User: The target is a uridine kinase family protein from Microbacteriaceae, and the binder is a nanobody.

Target sequence: MSPRTVGIDEVVTQITALRDARTPVIVGIDGAGGSGKSTLAAAIAERLGADAVVIPMDDFIVRERMLDDSWDRGWDHDRLLQQVITPLRRGEPVVYQRREWSSNSLSDPIAVPGASIVIVEGITALHPTLAPHWDLAIWVETDAMIALERGRARDAGNENAQHWELWSSNDARYRAEHEPHGRADLIVRGA

Starting nanobody, the first reference: QVQLVESGGALVQPGGSLRLSCAASGFTVSSYNLRWYRQAPGKEREWVAGMIRIDGYTSYEDSVKGRFTISRDDARNTVYLQMNSLKPEDTAVYYCNVGPLGLYWGQGTQVTVSS

Here is the predicted structure of the unmutated complex.
Amino acid sequence: MSPRTVGIDEVVTQITALRDARTPVIVGIDGAGGSGKSTLAAAIAERLGADAVVIPMDDFIVRERMLDDSWDRGWDHDRLLQQVITPLRRGEPVVYQRREWSSNSLSDPIAVPGASIVIVEGITALHPTLAPHWDLAIWVETDAMIALERGRARDAGNENAQHWELWSSNDARYRAEHEPHGRADLIVRGA
Amino acid sequence: QVQLVESGGALVQPGGSLRLSCAASGFTVSSYNLRWYRQAPGKEREWVAGMIRIDGYTSYEDSVKGRFTISRDDARNTVYLQMNSLKPEDTAVYYCNVGPLGLYWGQGTQVTVSS
């Protein structure tokens, strides 16, 4: 059985109910590149106000793996777990490092403001190594050609534009091989 | 009616074992992700364990990893939390949560670990 497809109002309702029972609520949002997952995360955070923060999976990219067949290990899940999830579960301050795309080095530590709701959004958020950690897991479903066209348009005129056919192909492989949409609690259609 | 009923909580000595049950009615547990939470006196409810419906991928809060095991019995439509090597800090009311029931919580079951 596939998870229910819902709108943002239902997502916010479920997050609020979880927040009333416990904090922090940790929400995972996954979807193909160009699917609208960053927009959804931002919209959820806006509706929830100062109580929500968004942590992008792109801060955990391993650049050299994103440009070849190593894509399925192109996100540093261990560092995400160590620097973000474990401190959240212990009620400790979250301080993490971003992987910088241009330099391929780790940043200085980034302090995350305390929040009742932490949204981790990006490709591989619903990978088997991460999905069991979320209080709520969301997949953003969008037509692959629409997502590809959005990604190309977003990167038009920069060096990443040339990679979108590869990245779209990798997203399709991820979906087929790992079925992240099947690990979601809720599906949201991308706009 | 969709319902979740937790049971199996008891008073046990440190080092003991308990198995908690969460019986579901009105939906099929194997179709949804499964979570256990607990709430100690004076504290907020905390996440203990999660289980993904597909392939049974699991994760555990650090202090219970290696001691607690989440599982399910599809024939009985029931979720379990096996708790071994219990410590006084495991004393809490335990709750299960399964989708589409992210909004709903049962009454919980009390676990007390004490000499």

No measured affinities support the binding calls discussed here; calls and structures alike are computed predictions.

Take the first variant, with two swaps: leucine 34 to valine in CDR1 and leucine 101 to alanine in CDR3. In the reference, neither leucine has a steady contact with the target. Can you tell me whether this pair improves or worsens binding?

Reply: Worsens it, by a large predicted margin, so the reference stays. The model finds no trustworthy placement for the variant, and no new contacts can be read. Both swaps trim a nonpolar side chain, which may disturb the loops' own packing, but the contacts don't show this, and the two effects can't be separated.

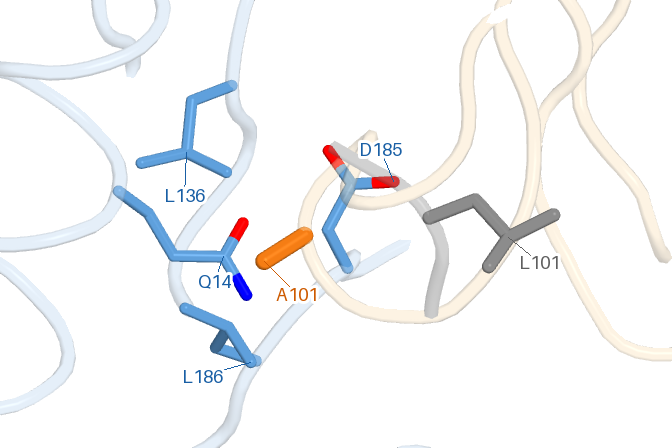
Close-up of leucine 101 to alanine, the variant laid onto the reference pose, with the old side chain in gray, the new one in orange and the target's Gln14, Leu136, Asp185 and Leu186 in blue. The close-ups each come from a single predicted structure, whose polar contacts are dashed; some don't hold up in repeat predictions, and the text doesn't count them.

User: Next, serine 31 to aspartate in CDR1. Ser31 packs against the target's Met1. Is this variant a weaker or stronger partner for the target?

Reply: Stronger, by prediction, and it becomes the reference. Asp31 still packs against the target's Met1, while the binder's Glu44 loses a hydrogen bond to the target's Thr23. Nothing in those contacts accounts for the gain.

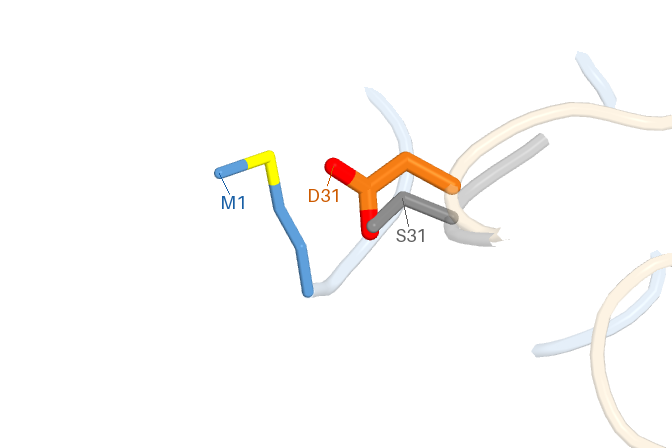
Close-up of serine 31 to aspartate beside the target's Met1.

User: Asn33, also in CDR1, hydrogen-bonds through its side chain to the target's Asp185 and to the backbone of the target's Arg183. Is predicted binding preserved, improved or reduced following asparagine 33 to tyrosine?

Reply: Reduced, and heavily; the reference stays. No reliable pose emerges, so Tyr33's contacts are unknown. Tyrosine is much bulkier than asparagine, and it probably doesn't fit where the smaller side chain sat.

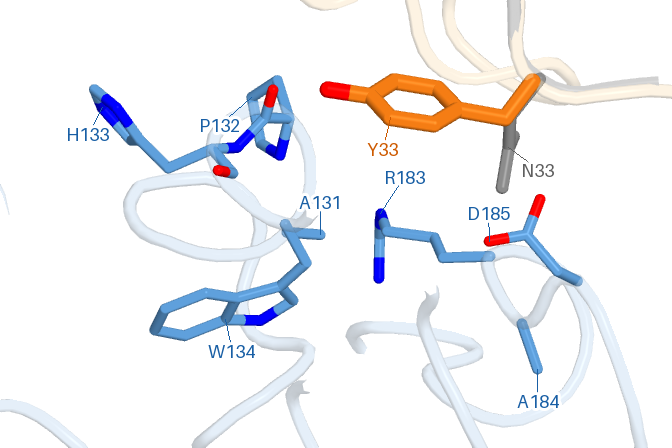
Close-up of asparagine 33 to tyrosine, laid onto the reference pose, with the target's Ala131, Pro132, His133, Trp134, Arg183, Ala184 and Asp185.

User: Arg35 in CDR1 forms a salt bridge with the target's Asp185, packs on the target's Asp135, and hydrogen-bonds to the backbone of the target's Trp134 and Asp135. Does arginine 35 to tyrosine reduce how well the binder holds onto the target?

Reply: Yes, the predicted hold is far weaker, and the reference is unchanged. The model can't place this variant with confidence. Tyrosine carries no positive charge, so it can't replace the salt bridge to the target's Asp185, a likely part of the loss.

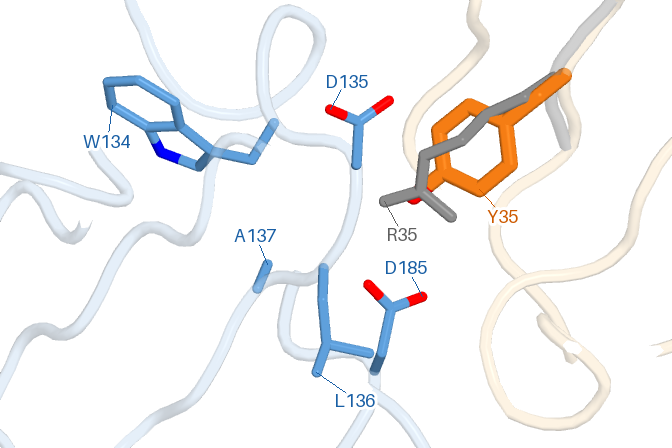
Close-up of arginine 35 to tyrosine, laid onto the reference pose, with the target's Trp134, Asp135, Leu136, Ala137 and Asp185.

User: In CDR2, Ile52 packs on the target's Ala131, Pro132 and Arg183. Does the isoleucine 52 to asparagine variant lose or gain affinity relative to the reference?

Reply: It loses a great deal of predicted affinity, and the reference stays. Again there is no dependable pose to read. Asparagine brings a polar group to a spot where isoleucine meets alanine and proline, which is probably a poor match.

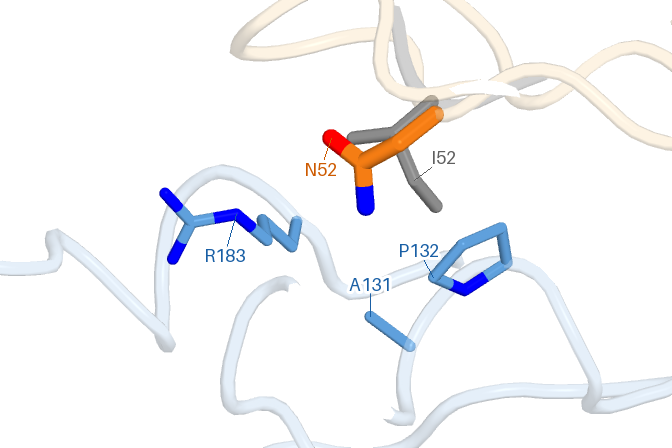
Close-up of isoleucine 52 to asparagine, laid onto the reference pose, with the target's Ala131, Pro132 and Arg183.

User: Ser59, at the end of CDR2, packs on the target's Pro132 and His133 and hydrogen-bonds to the backbone of Pro132. What is the effect of serine 59 to alanine on the binder's affinity for the target?

Reply: Predicted affinity increases, and this variant becomes the reference. The hydrogen bond is gone, but Ala59 still packs on the target's Pro132 and His133, and the binder's Trp47 now packs on that histidine too. A small nonpolar side chain seems to suit this patch better than a hydroxyl.

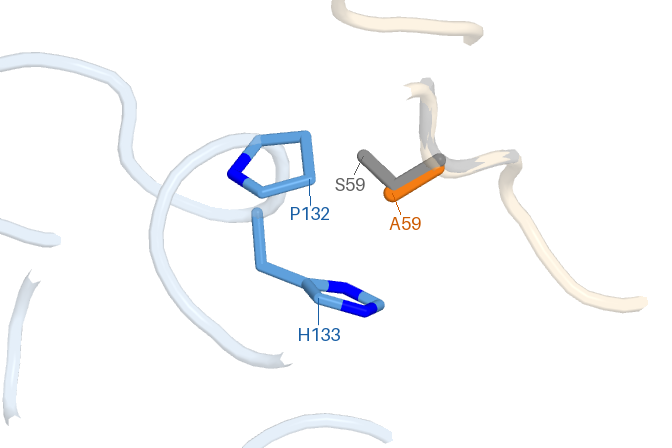
Close-up of serine 59 to alanine, with the target's Pro132 and His133.

User: Asp55 in CDR2 makes a salt bridge with the target's Arg183. Does aspartate 55 to serine improve or worsen binding to the target?

Reply: Worsens it, with a large predicted drop, so the reference holds. The variant has no confidently modelled pose. Serine is uncharged and can't pair with the target's Arg183 as aspartate does, which likely contributes.

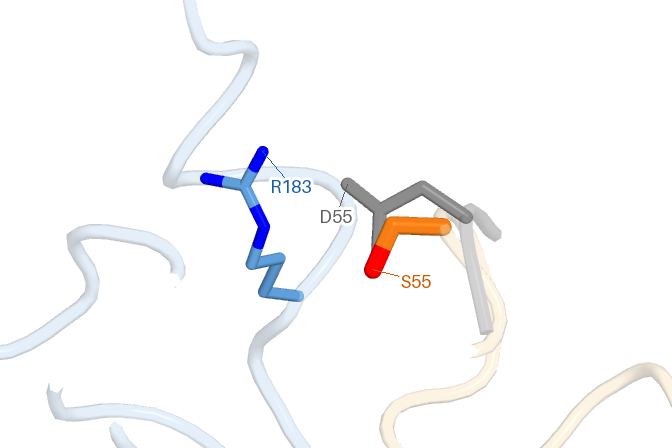
Close-up of aspartate 55 to serine, laid onto the reference pose, with the target's Arg183.

User: Now two swaps together: tyrosine 57 to valine in CDR2 and proline 100 to alanine in CDR3. Tyr57 packs on the target's Pro128. Pro100 packs on the target's Asp185, and its backbone hydrogen-bonds to the target's Gln14. Is this variant a weaker or stronger partner?

Reply: Stronger, the predictions say, and it becomes the reference. Val57 packs on the target's Pro128 and also on Pro132, while Ala100 keeps both of the contacts proline had. The wider nonpolar contact at position 57 may help, but the swaps came together, so neither can be given the credit.

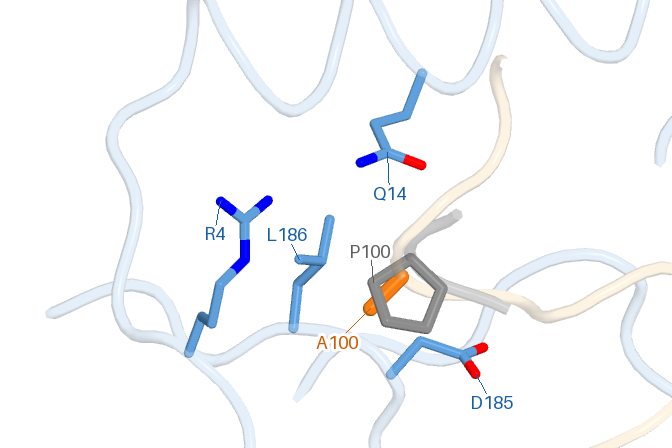
Close-up of proline 100 to alanine, with the target's Arg4, Gln14, Asp185 and Leu186.

User: Back to Ile52, still packed on the target's Ala131, Pro132 and Arg183. Is predicted binding preserved, improved or reduced following isoleucine 52 to phenylalanine?

Reply: Reduced, by a wide margin; the reference stays. Phe52 touches the same three target residues, but contacts elsewhere go: Glu44 to the target's Thr23, Trp47 to His133 and Val57 to Pro128. The larger aromatic ring may be pushing its neighbors out of place.

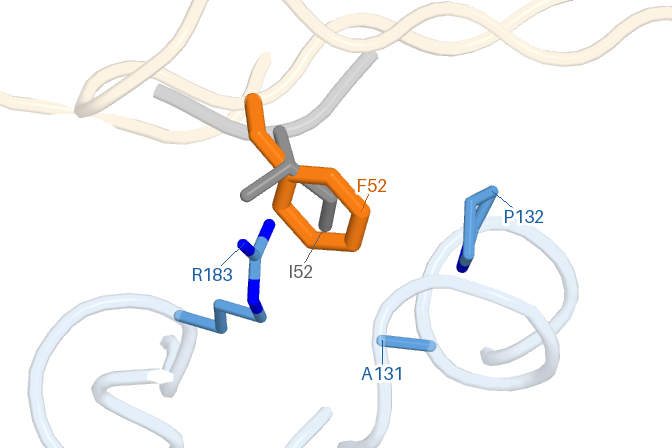
Close-up of isoleucine 52 to phenylalanine, with the target's Ala131, Pro132 and Arg183.

User: Asn33 still bonds to the target's Asp185 and to the backbone of Arg183, and it packs on Asp185 as well. Does asparagine 33 to glutamate reduce how well the binder holds on?

Reply: Yes, the hold is predicted to be much weaker, and the reference doesn't change. The model offers no pose worth trusting. Glutamate would bring a negative charge close to the target's Asp185, also negative, so repulsion is a plausible cause.

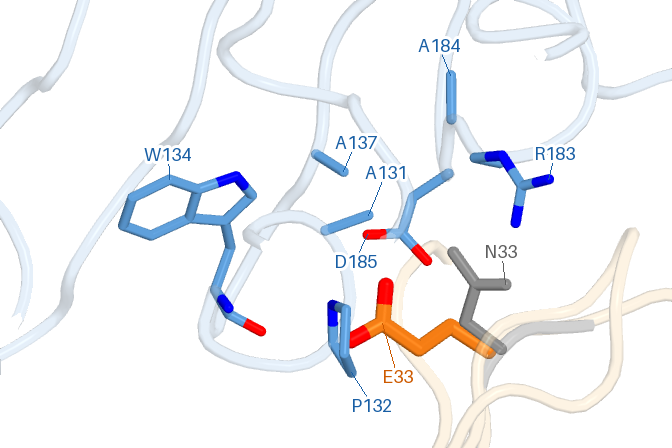
Close-up of asparagine 33 to glutamate, laid onto the reference pose, with the target's Ala131, Pro132, Trp134, Ala137, Arg183, Ala184 and Asp185.

User: Gly50, at the start of CDR2, makes only a glancing contact with the target's Pro132. Does glycine 50 to phenylalanine lose or gain affinity relative to the reference?

Reply: It loses affinity, and the predicted loss is large; the reference remains. The binder shifts to a different pose, in which Phe50 packs on the target's Leu18 and Leu136. Glycine has no side chain, so a bulky ring here is probably incompatible with the original placement.

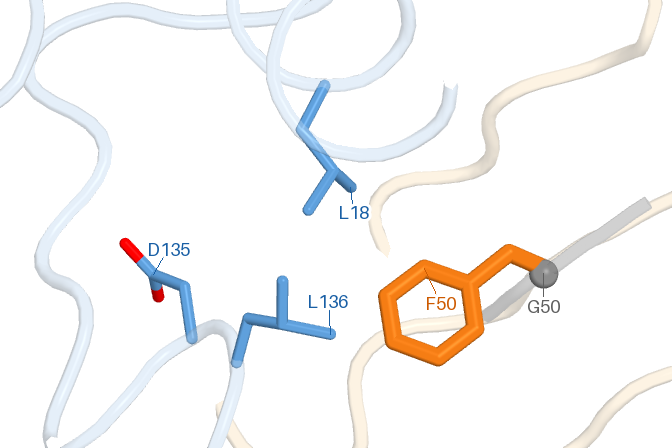
Close-up of glycine 50 to phenylalanine, the old binder laid onto the variant's pose, with the target's Leu18, Asp135 and Leu136.

User: Consider arginine 35 to isoleucine with isoleucine 52 to aspartate. Arg35 still has its salt bridge to the target's Asp185 and its contacts at Trp134 and Asp135; Ile52 still packs on Ala131, Pro132 and Arg183. What is the effect on affinity for the target?

Reply: Predicted affinity falls sharply, and the reference stays. No pose is reliable enough to give new contacts. One swap removes a positive charge and the other places a negative charge where a nonpolar side chain sat. Either could hurt, but this variant can't divide the blame.

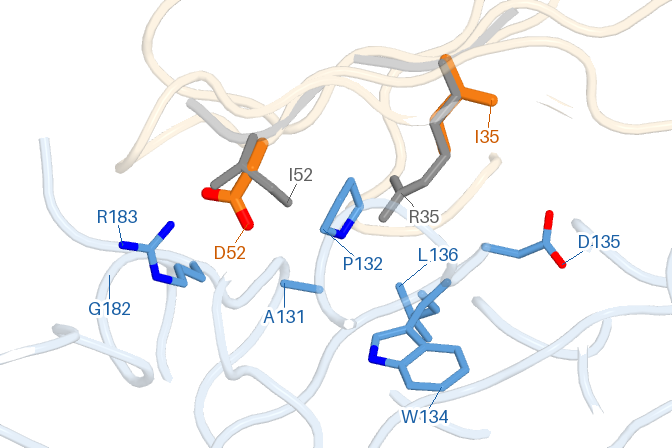
Close-up of isoleucine 52 to aspartate and arginine 35 to isoleucine, laid onto the reference pose, with the target's Ala131, Pro132, Trp134, Asp135, Leu136, Gly182 and Arg183.

User: Another pair: asparagine 33 to lysine and isoleucine 54 to leucine. Asn33 has the same contacts with the target's Arg183 and Asp185, and Ile54, in CDR2, packs on the target's Gly182 and Arg183. Does this improve or worsen binding?

Reply: Worsens it, again by a large predicted margin, leaving the reference as it was. The variant's pose is too uncertain to read. Lysine is longer than asparagine and may not fit, despite a charge opposite to that of the target's Asp185. The share due to leucine 54 is unknown.

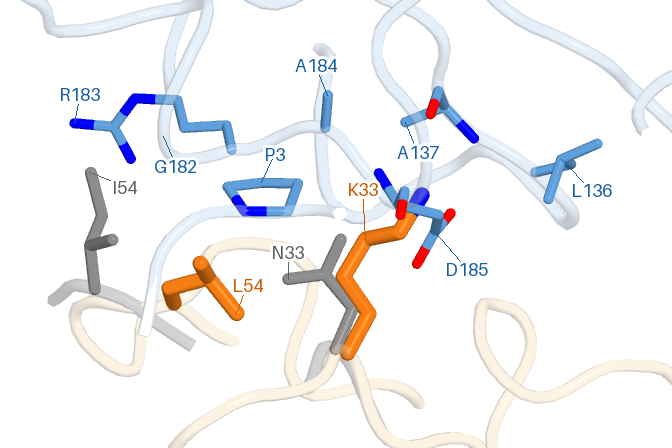
Close-up of asparagine 33 to lysine and isoleucine 54 to leucine, laid onto the reference pose, with the target's Pro3, Leu136, Ala137, Gly182, Arg183, Ala184 and Asp185.

User: Leu101 in CDR3 now just grazes the target's Gln14. Is the leucine 101 to isoleucine variant a weaker or stronger partner?

Reply: Apparently neither; the prediction is about level, and the reference is kept. Ile101 has no steady contact with the target. The two side chains are alike in size and both nonpolar, which fits the lack of change.

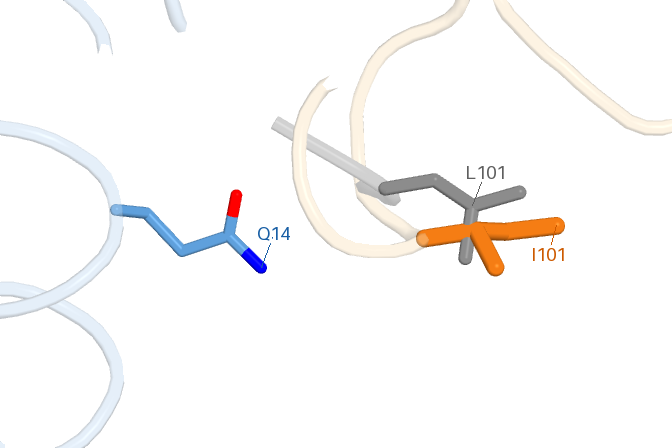
Close-up of leucine 101 to isoleucine, with the target's Gln14.

User: For Arg35, with its salt bridge to the target's Asp185 and its contacts at Trp134 and Asp135 intact, is binding preserved, improved or reduced following arginine 35 to asparagine?

Reply: Reduced, with another large predicted loss, so the reference stands. The binder settles in a different pose, where Asn35 has no steady contact with the target. Asparagine is polar but uncharged, so polarity alone seems not to replace arginine's charge and reach.

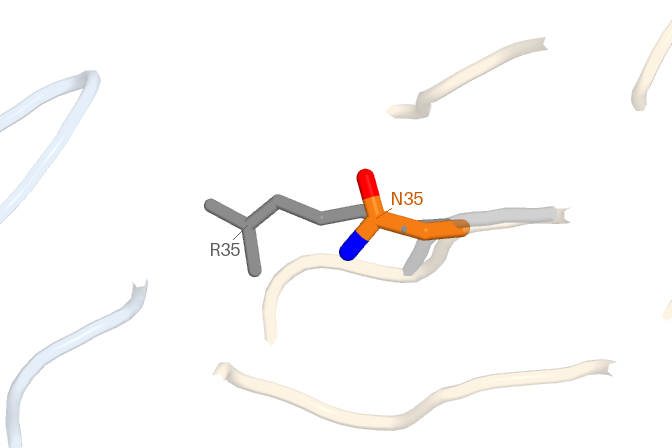
Close-up of arginine 35 to asparagine, the old binder laid onto the variant's pose, with no target residue close enough to be drawn.

User: Gly102 in CDR3 hydrogen-bonds through its backbone to the target's Gln14. Does glycine 102 to histidine reduce how well the binder holds on?

Reply: No, the predicted hold is about the same, and the reference is kept. His102 only brushes the target's Gln14, and the backbone hydrogen bond is no longer seen. That bond therefore seems to contribute little.

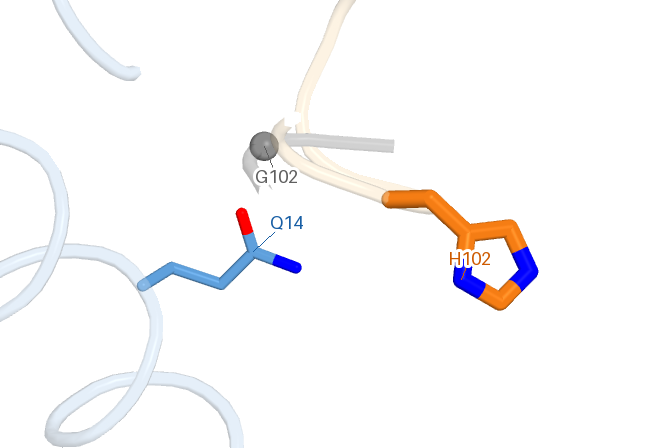
Close-up of glycine 102 to histidine, the old binder laid onto the variant's pose, with the target's Gln14.

User: Which design is the overall best, and how does it compare with the start?

Reply: It is the reference carrying serine 31 to aspartate, tyrosine 57 to valine, serine 59 to alanine and proline 100 to alanine. It is predicted to bind far better than the starting nanobody, with a confidently modelled interface.

Final sequence: QVQLVESGGALVQPGGSLRLSCAASGFTVSDYNLRWYRQAPGKEREWVAGMIRIDGVTAYEDSVKGRFTISRDDARNTVYLQMNSLKPEDTAVYYCNVGALGLYWGQGTQVTVSS

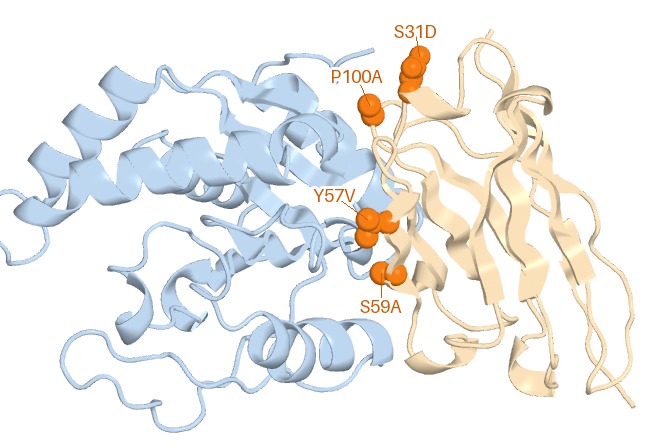
The whole final complex, target in pale blue and binder in pale orange, with the side chains that differ from the start as orange spheres.

User: What, then, does this target want from a binder?

Reply: The predictions favor a charged and polar core beside a compact nonpolar patch. At position 35 they favor arginine, facing the target's Asp135 and Asp185; every replacement tried there fares far worse, though isoleucine came with a second swap. Position 33 favors asparagine: tyrosine and glutamate each fail alone, and lysine fails in a pair. Position 55 favors a negative charge to meet the target's Arg183.

Position 52 wants a mid-sized nonpolar side chain against the target's Ala131 and Pro132. Asparagine and phenylalanine both lose heavily, as does aspartate in a pair. Alanine suits position 59, by the target's Pro132 and His133. Valine 57 and alanine 100 are favored as a pair, their separate shares unknown. Aspartate is favored at 31, for reasons the contacts leave open.

Avoid a bulky ring at position 50. In CDR3, position 101 accepts isoleucine and position 102 accepts histidine with little predicted change, but trimming leucines 34 and 101 together is costly.